# A helical minibinder against an ESAT-6-like protein

A tryptophan sits in the loop between two helices of the target, an ESAT-6-like protein from *Sutcliffiella cohnii*. Beside it runs a surface of tyrosines and aliphatic side chains, edged with glutamates. An 82-residue minibinder is modelled against this site. Every structure and binding outcome here is a prediction, with no laboratory measurement behind it.

Target sequence: MARKMVVDPTNLDSVAKKLEKNANEYESVYHELLSEVNAMRGCWQGEDHIIYERQIKGLEKDIKRNVKYMREFAEHLKFCAKTYRDAQSEIITKAKGLIS

Starting binder: MLLEAAKEQLESILEEEGPNLTDEEREVIEDAKEIVEVLMELEENNVDVFGNLESLRKIVMILRIIRKYMEKRAKRKRRKKQ

The predicted pose of the binder on its target:
Amino acid sequence: MARKMVVDPTNLDSVAKKLEKNANEYESVYHELLSEVNAMRGCWQGEDHIIYERQIKGLEKDIKRNVKYMREFAEHLKFCAKTYRDAQSEIITKAKGLIS
Amino acid sequence: MLLEAAKEQLESILEEEGPNLTDEEREVIEDAKEIVEVLMELEENNVDVFGNLESLRKIVMILRIIRKYMEKRAKRKRRKKQ
């Protein structure tokens, strides 16, 4: 069984923060995409713009699912970081009791 | 689909509006076309370009470029009818 590096709660919090930022940006960029697709309705030459509007609107469920996953994973990482901090604090407290 | 249509629109703008574009504007549209071609290649290789933040940003940028020049073309055509 291969084990990864020692877990650092600060690193977990940092990754969670980045993931939340990326989820917010992804959601914002999707809204920009939808806005652009809607705006193009007035200027798109030809009558096939409805197909592209349907394609982009058809992505909505997938985009919302991806954002949800990113946010849920960020919450999971924050929980893991808290759990490790609590365990570290308990160990330090016991160590201080042994020394003093 | 969307990327194929975007490529066709960029080509249409270059062909129809070419005489009305500065060299800088032409380069922007040509660069946008190259980006679309790369994204299309990724899709052909089963990469989810809409599920990638950076690819999604590029798609939005490309659509903004297309809309800008389609609106310029529409304004030019309206002036011919006035």

Binder helix 1 lies by target Trp44, Tyr52 and Gln55, while helix 3 runs from target Glu25 to Cys43. All mutations are in the binder, and each design is made from the running best and compared with it.

## Helix 3 and the loop before it

Design 1 combines p.Phe50Thr and p.Arg57Leu. Loop residue Phe50 touches target Ile56 and Leu59 and makes a backbone hydrogen bond to Tyr26, while Arg57 lies against target Val29 and forms a salt bridge with Glu25. The result is a large predicted loss, and the starting binder remains the running best. No reliable pose emerges. Removing the arginine's charge may contribute, but the two effects cannot be separated.

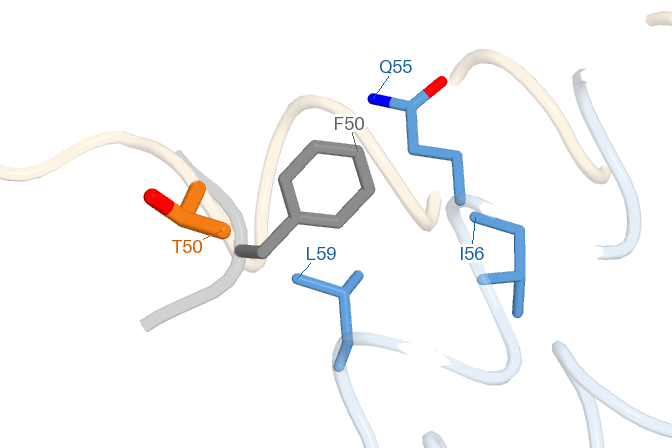
The p.Phe50Thr variant is laid onto the earlier pose near target Gln55, Ile56 and Leu59, with old side chains gray, new ones orange and target residues blue. The close-ups each come from a single predicted structure, whose polar contacts are dashed; the text goes by what most predictions agree on, which may be fewer bonds.

Design 2 carries p.Arg64Lys and p.Ile66Leu. Arg64 bridges to target Glu32 and Glu36, and Ile66 rests on target Met40. Computed binding goes up, making this the running best. Lys64 keeps the Glu32 bridge and still lies against Glu36, while Leu66 only grazes target Trp44. These contacts do not explain the gain.

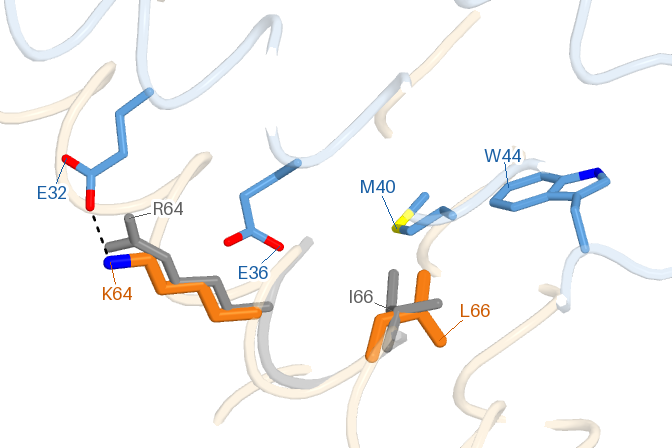
Mutations p.Arg64Lys and p.Ile66Leu are shown with target Glu32, Glu36, Met40 and Trp44.

## Around target Tyr52

Design 3 introduces p.Ala5Met, p.Ala6Gln and p.Asn52Ser. Ala5 touches target Trp44 and Tyr52; the other two residues have no steady partner. Predicted binding is essentially unchanged, so design 2 stays. Met5 reaches target Asp48, Ile51 and Tyr52, Gln6 hydrogen-bonds to Tyr52, and Ser52 brushes target Tyr26. Losses elsewhere may offset this, including the backbone hydrogen bond from binder Leu2 to target Gln55.

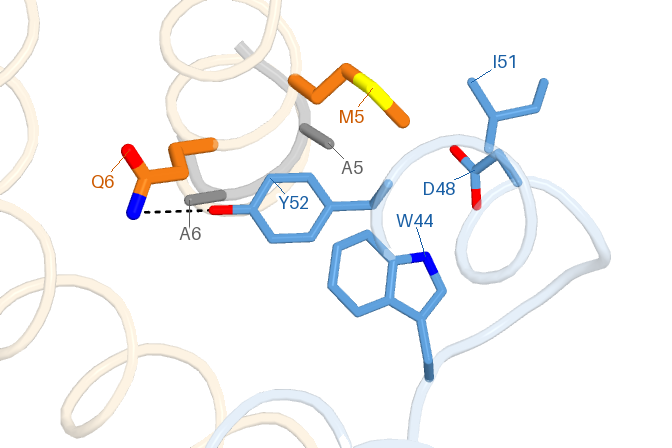
Mutations p.Ala5Met and p.Ala6Gln appear beside target Trp44, Asp48, Ile51 and Tyr52.

Design 4 makes p.Glu25Asp, p.Leu63Gln and p.Glu71Gln. Binder Glu25 has no steady target contact, Leu63 meets target Met40, and Glu71 touches target Cys43. It is expected to be a weaker binder and is set aside. Gln63 contacts target Leu33 and hydrogen-bonds to Tyr52, Gln71 keeps Cys43, and Asp25 stays clear of the target. The new bond apparently cannot cover the costs, which may include lost contact between binder Ala5 and target Trp44.

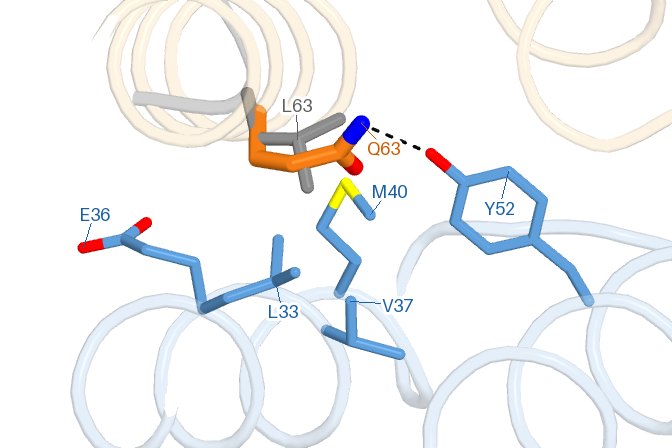
Mutation p.Leu63Gln is shown among target Leu33, Glu36, Val37, Met40 and Tyr52.

Design 5 brings together p.Ala5Met, p.Ala6Gln and p.Leu63Gln, replacing the alanine by target Trp44 and Tyr52, its unengaged neighbour, and the leucine on target Met40. The combination gives a predicted gain and becomes the running best. Met5 again reaches target Asp48, Ile51 and Tyr52. Both glutamines hydrogen-bond to Tyr52, and Gln63 also fits against target Leu33, Glu36, Val37 and Met40.

A tyrosine offers both a ring to cover and a hydroxyl that can donate and accept hydrogen bonds, so engaging it from two helices may be cooperative. That remains an inference, since the other mutations of designs 3 and 4 are also absent here.

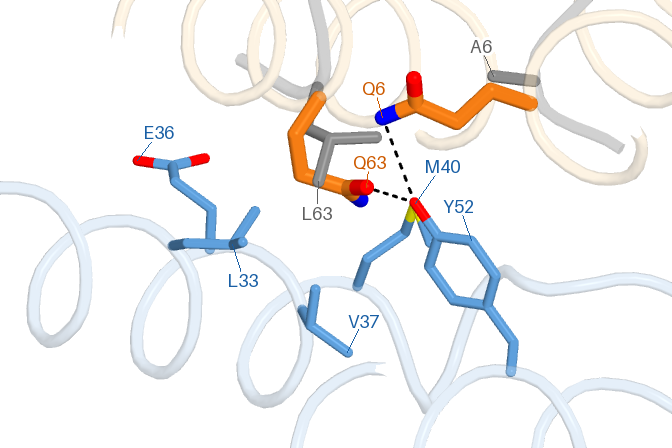
Mutations p.Leu63Gln and p.Ala6Gln are drawn with target Leu33, Glu36, Val37, Met40 and Tyr52.

Design 6 contains p.Ile59Val, p.Gln63Met and p.Arg67Val. Ile59 touches target Leu33, Gln63 bonds to target Tyr52, and Arg67 bridges to target Glu36 while covering Ala39 and Met40. Computed binding falls sharply, and design 5 stands. Val59 scarcely reaches Leu33, Met63 keeps most of the packing without the hydrogen bond, and Val67 retains only Met40. The lost polar partnerships probably matter, although binder Gln9 gains a hydrogen bond to target Asp48.

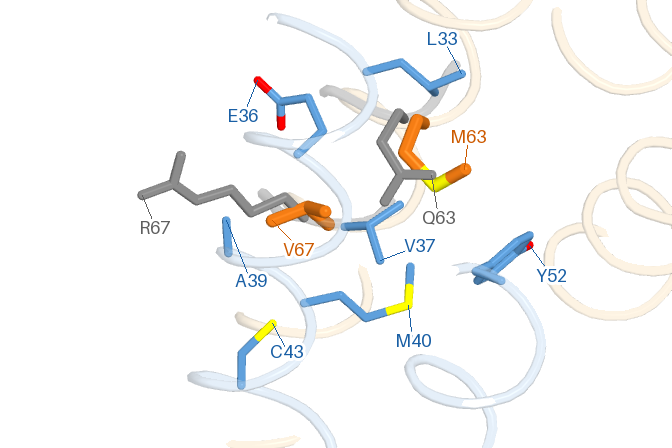
Mutations p.Gln63Met and p.Arg67Val are seen with target Leu33, Glu36, Val37, Ala39, Met40, Cys43 and Tyr52.

## The acidic edge and helix 1

Design 7 pairs p.Arg57Ile with p.Lys64Tyr, replacing the salt-bridge partners of target Glu25 and Glu32. The predicted loss is large, and neither mutation is kept. Ile57 still touches target Val29 and Tyr64 lies on target Glu36, but both bridges are gone. Removing two positive charges from beside a row of glutamates is the likely cost.

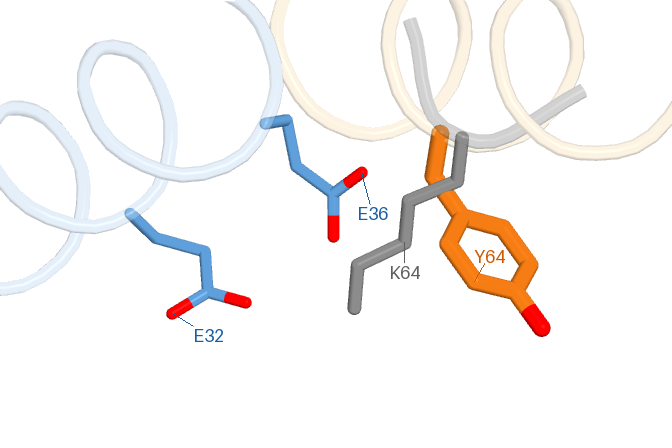
Mutation p.Lys64Tyr is shown beside target Glu32 and Glu36.

In design 8 the mutations are p.Met5Tyr, p.Glu16Asn and p.Lys64His. Met5 contacts target Asp48, Ile51 and Tyr52, Glu16 skims target Gln45, and Lys64 bridges to target Glu32. A much weaker binder is expected, leaving design 5 in place. Tyr5 trades Ile51 for target Trp44, Asn16 has no steady partner, and His64 hydrogen-bonds to target Glu36 in place of the bridge. Binder Gln6 also loses Tyr52 altogether, suggesting that the rigid ring at position 5 may disturb its neighbour.

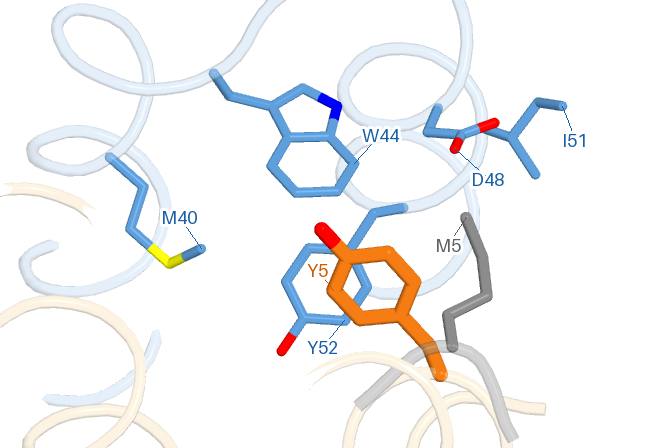
Mutation p.Met5Tyr appears with target Met40, Trp44, Asp48, Ile51 and Tyr52.

Design 9 uses p.Leu2Phe, p.Gln6Arg and p.Glu16Ala. Leu2 sits against target Gln55 and Ile56, Gln6 bonds to target Tyr52, and Glu16 is at the fringe of target Gln45. Computed binding goes down, so these are dropped. Phe2 exchanges Ile56 for target Val37, Arg6 bonds to Gln55 instead of Tyr52, and Ala16 makes no steady contact. The larger side chains may shift the fit, as binder Gln63 also loses target Met40.

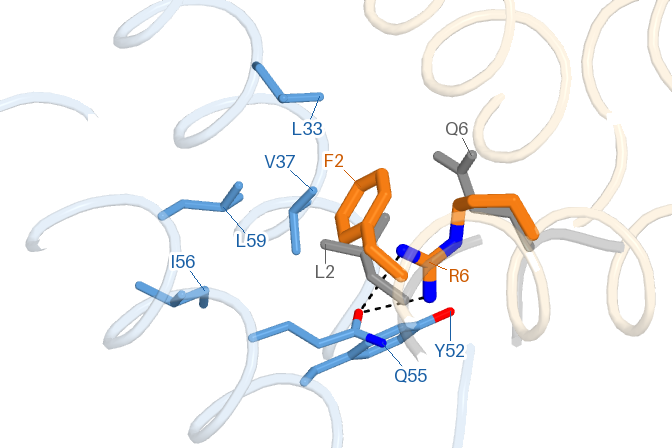
Mutations p.Leu2Phe and p.Gln6Arg are drawn with target Leu33, Val37, Tyr52, Gln55, Ile56 and Leu59.

## The two ends of the site

Design 10 carries p.Gln9Met, p.Glu30Leu and p.Leu53Thr. Gln9 touches target Trp44, Glu30 has no steady partner, and Leu53 covers target Glu25, Tyr26 and Val29. This is expected to be a stronger binder, and it takes over as the running best. Met9 spans target Trp44 and Tyr52, Leu30 stays off the interface, and Thr53 keeps only Tyr26. Methionine's flexible, sulfur-containing chain suits aromatic rings and may account for the gain, though no design tests it alone.

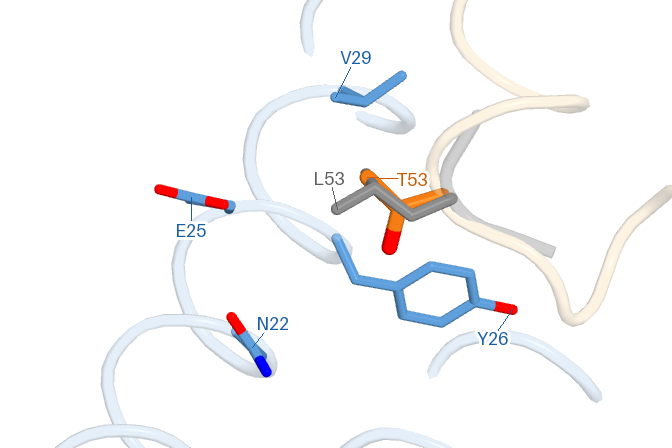
Mutation p.Leu53Thr is shown near target Asn22, Glu25, Tyr26 and Val29.

Design 11 makes p.Phe50Tyr, p.Ile65Ala and p.Lys77Arg. Phe50 touches target Leu59 and bonds through its backbone to Tyr26, Ile65 lacks a steady partner, and Lys77 rests on target Gln45. Computed binding holds about level, and design 10 is retained. Tyr50 preserves both interactions, Ala65 remains unengaged, and Arg77 adds a hydrogen bond to Gln45. Such a peripheral bond may be worth little when water can supply the same.

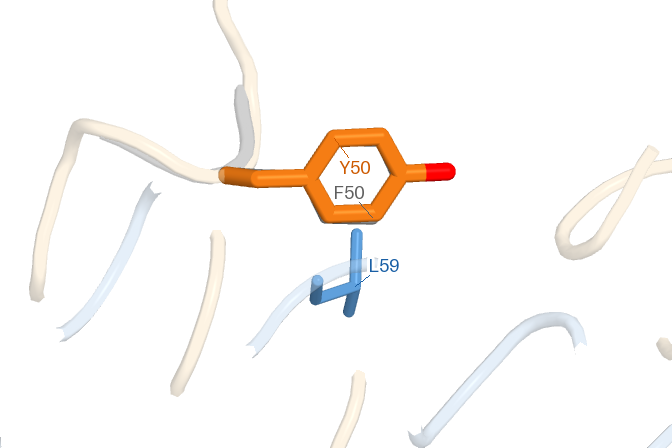
Mutation p.Phe50Tyr appears next to target Leu59.

Design 12 combines p.Met5Tyr, p.Met70Lys and p.Ala74Met. Met5 contacts target Ile51 and Tyr52, Met70 lies against target Met40, Trp44 and Glu47, and Ala74 touches target Cys43. A large predicted loss follows, and the running best is unchanged. Tyr5 keeps only Tyr52, which binder Met9 now loses. Lys70 meets Met40 and Cys43, while Met74 adds target Gly42. Tyrosine may again be unsettling helix 1, and a charge beside Met40 could also be costly.

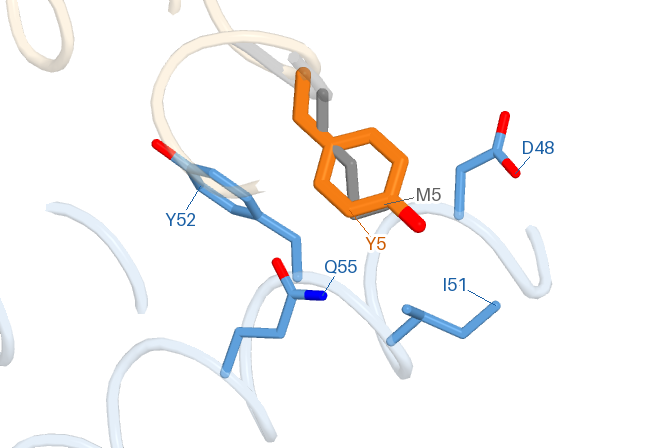
Mutation p.Met5Tyr is seen with target Asp48, Ile51, Tyr52 and Gln55.

Design 13 introduces p.Phe50Val, p.Val60His and p.Met70Ile. Phe50 engages target Tyr26 and Leu59, Val60 touches target Val29, Glu32 and Leu33, and Met70 covers target Met40, Trp44 and Glu47. Neither a clear gain nor a clear loss is predicted, so design 10 stays. Val50 keeps both interactions, His60 gives up Val29, and Ile70 meets Met40 and Cys43. Binder Lys64 also loses its salt bridge. Neither that bridge nor a ring at position 50 appears essential, which makes Arg57 the stronger suspect in designs 1 and 7.

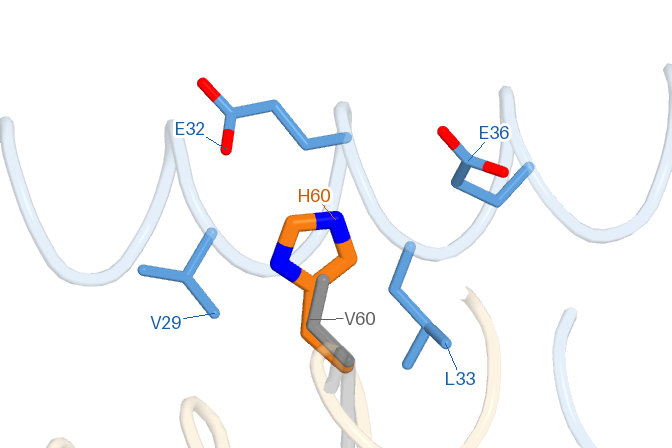
Mutation p.Val60His is drawn with target Val29, Glu32, Leu33 and Glu36.

## The centre and its flanks

Design 14 pairs p.Gln63Trp with p.Glu71Leu. Gln63 contacts target Leu33, Glu36 and Val37 and bonds to Tyr52, while Glu71 touches target Cys43. Computed binding drops steeply, and the pair is discarded. Leu71 keeps Cys43, but Trp63 now meets target Leu33, Met40 and Trp44, and neither it nor binder Gln6 contacts Tyr52. The indole is probably too bulky for the arrangement around that tyrosine.

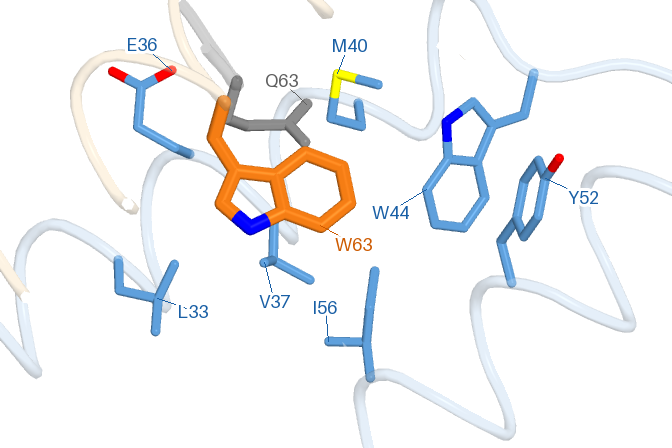
Mutation p.Gln63Trp is shown among target Leu33, Glu36, Val37, Met40, Trp44, Tyr52 and Ile56.

Design 15 makes p.Leu2His and p.Leu56His. Leu2 lies on target Gln55 and Ile56, and Leu56 nestles among target Tyr26, Val29 and Tyr30. It is expected to be a far weaker binder and is not carried forward. The model finds no dependable pose. Polar imidazoles are plausibly poor substitutes on these largely nonpolar patches, though either could be responsible.

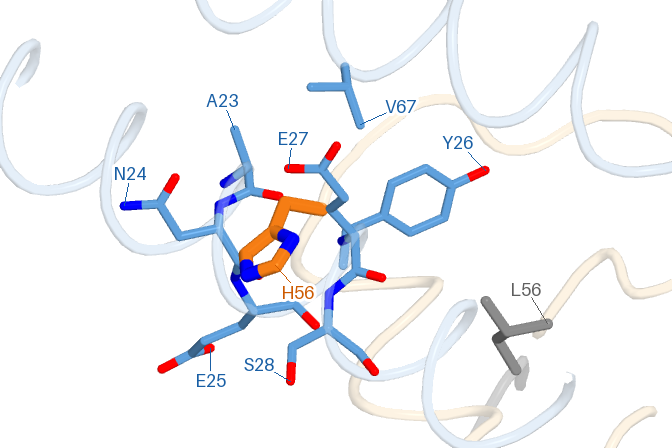
The p.Leu56His variant is laid onto the earlier pose, with target Ala23 through Ser28 and Val67 drawn.

Design 16 contains p.Met1Thr, p.Gln6Phe and p.Gln63Asn. Met1 touches target Gln55, and both glutamines bond to target Tyr52. The predicted loss is large, so design 10 stands. Thr1 hardly reaches Gln55, and Phe6 touches Tyr52 without a hydrogen bond. Asn63 keeps its bond but, being one carbon shorter, loses target Leu33 and Val37. Binder Met5 and Met9 also shed contacts, suggesting that the bond from position 63 is not enough without the surrounding fit.

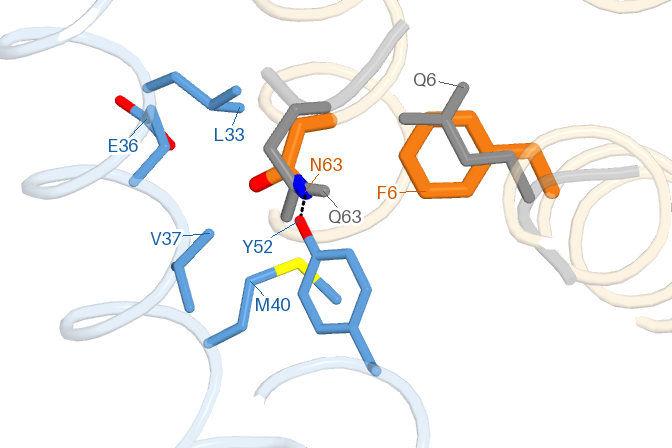
Mutations p.Gln63Asn and p.Gln6Phe appear with target Leu33, Glu36, Val37, Met40 and Tyr52.

## The whole interface

Design 10 is the overall best, with a confidently modelled interface and a large predicted gain over the start. It carries p.Ala5Met, p.Ala6Gln, p.Gln9Met, p.Glu30Leu, p.Leu53Thr, p.Leu63Gln, p.Arg64Lys and p.Ile66Leu.

Final binder: MLLEMQKEMLESILEEEGPNLTDEEREVILDAKEIVEVLMELEENNVDVFGNTESLRKIVMIQKILRKYMEKRAKRKRRKKQ

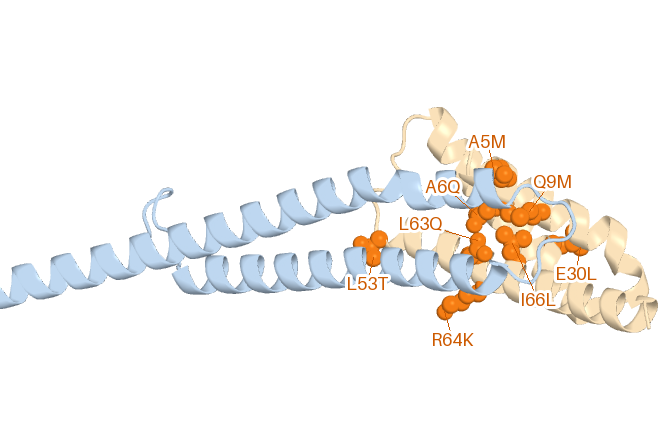
The final complex is shown with the target pale blue, the binder pale orange and side chains that differ from the start as orange spheres.

The predictions favor a binder that surrounds target Tyr52. Glutamines at binder positions 6 and 63 supply hydrogen bonds, with Gln63 long enough to reach target Leu33 and Val37 too. Flexible methionines at 5 and 9 cover Tyr52 and extend to target Ile51 and Trp44. Leucines at binder positions 2 and 56 suit the patches at target Ile56 and at Tyr26, Val29 and Tyr30.

Along the acidic edge, the predictions favor positive charge, particularly binder Arg57 facing target Glu25 and Arg67 facing Glu36, with lysine at 64. Binder position 50, whose hydrogen bond comes from the backbone, appears to accept phenylalanine, tyrosine or valine, and position 70 accepts methionine or isoleucine.

Because the mutations come in groups, the cautions are provisional. The predictions argue against aromatic rings at binder positions 5, 6 and 63, histidines in place of the two leucines, lysine at 70, and nonpolar replacements for the bridging arginines.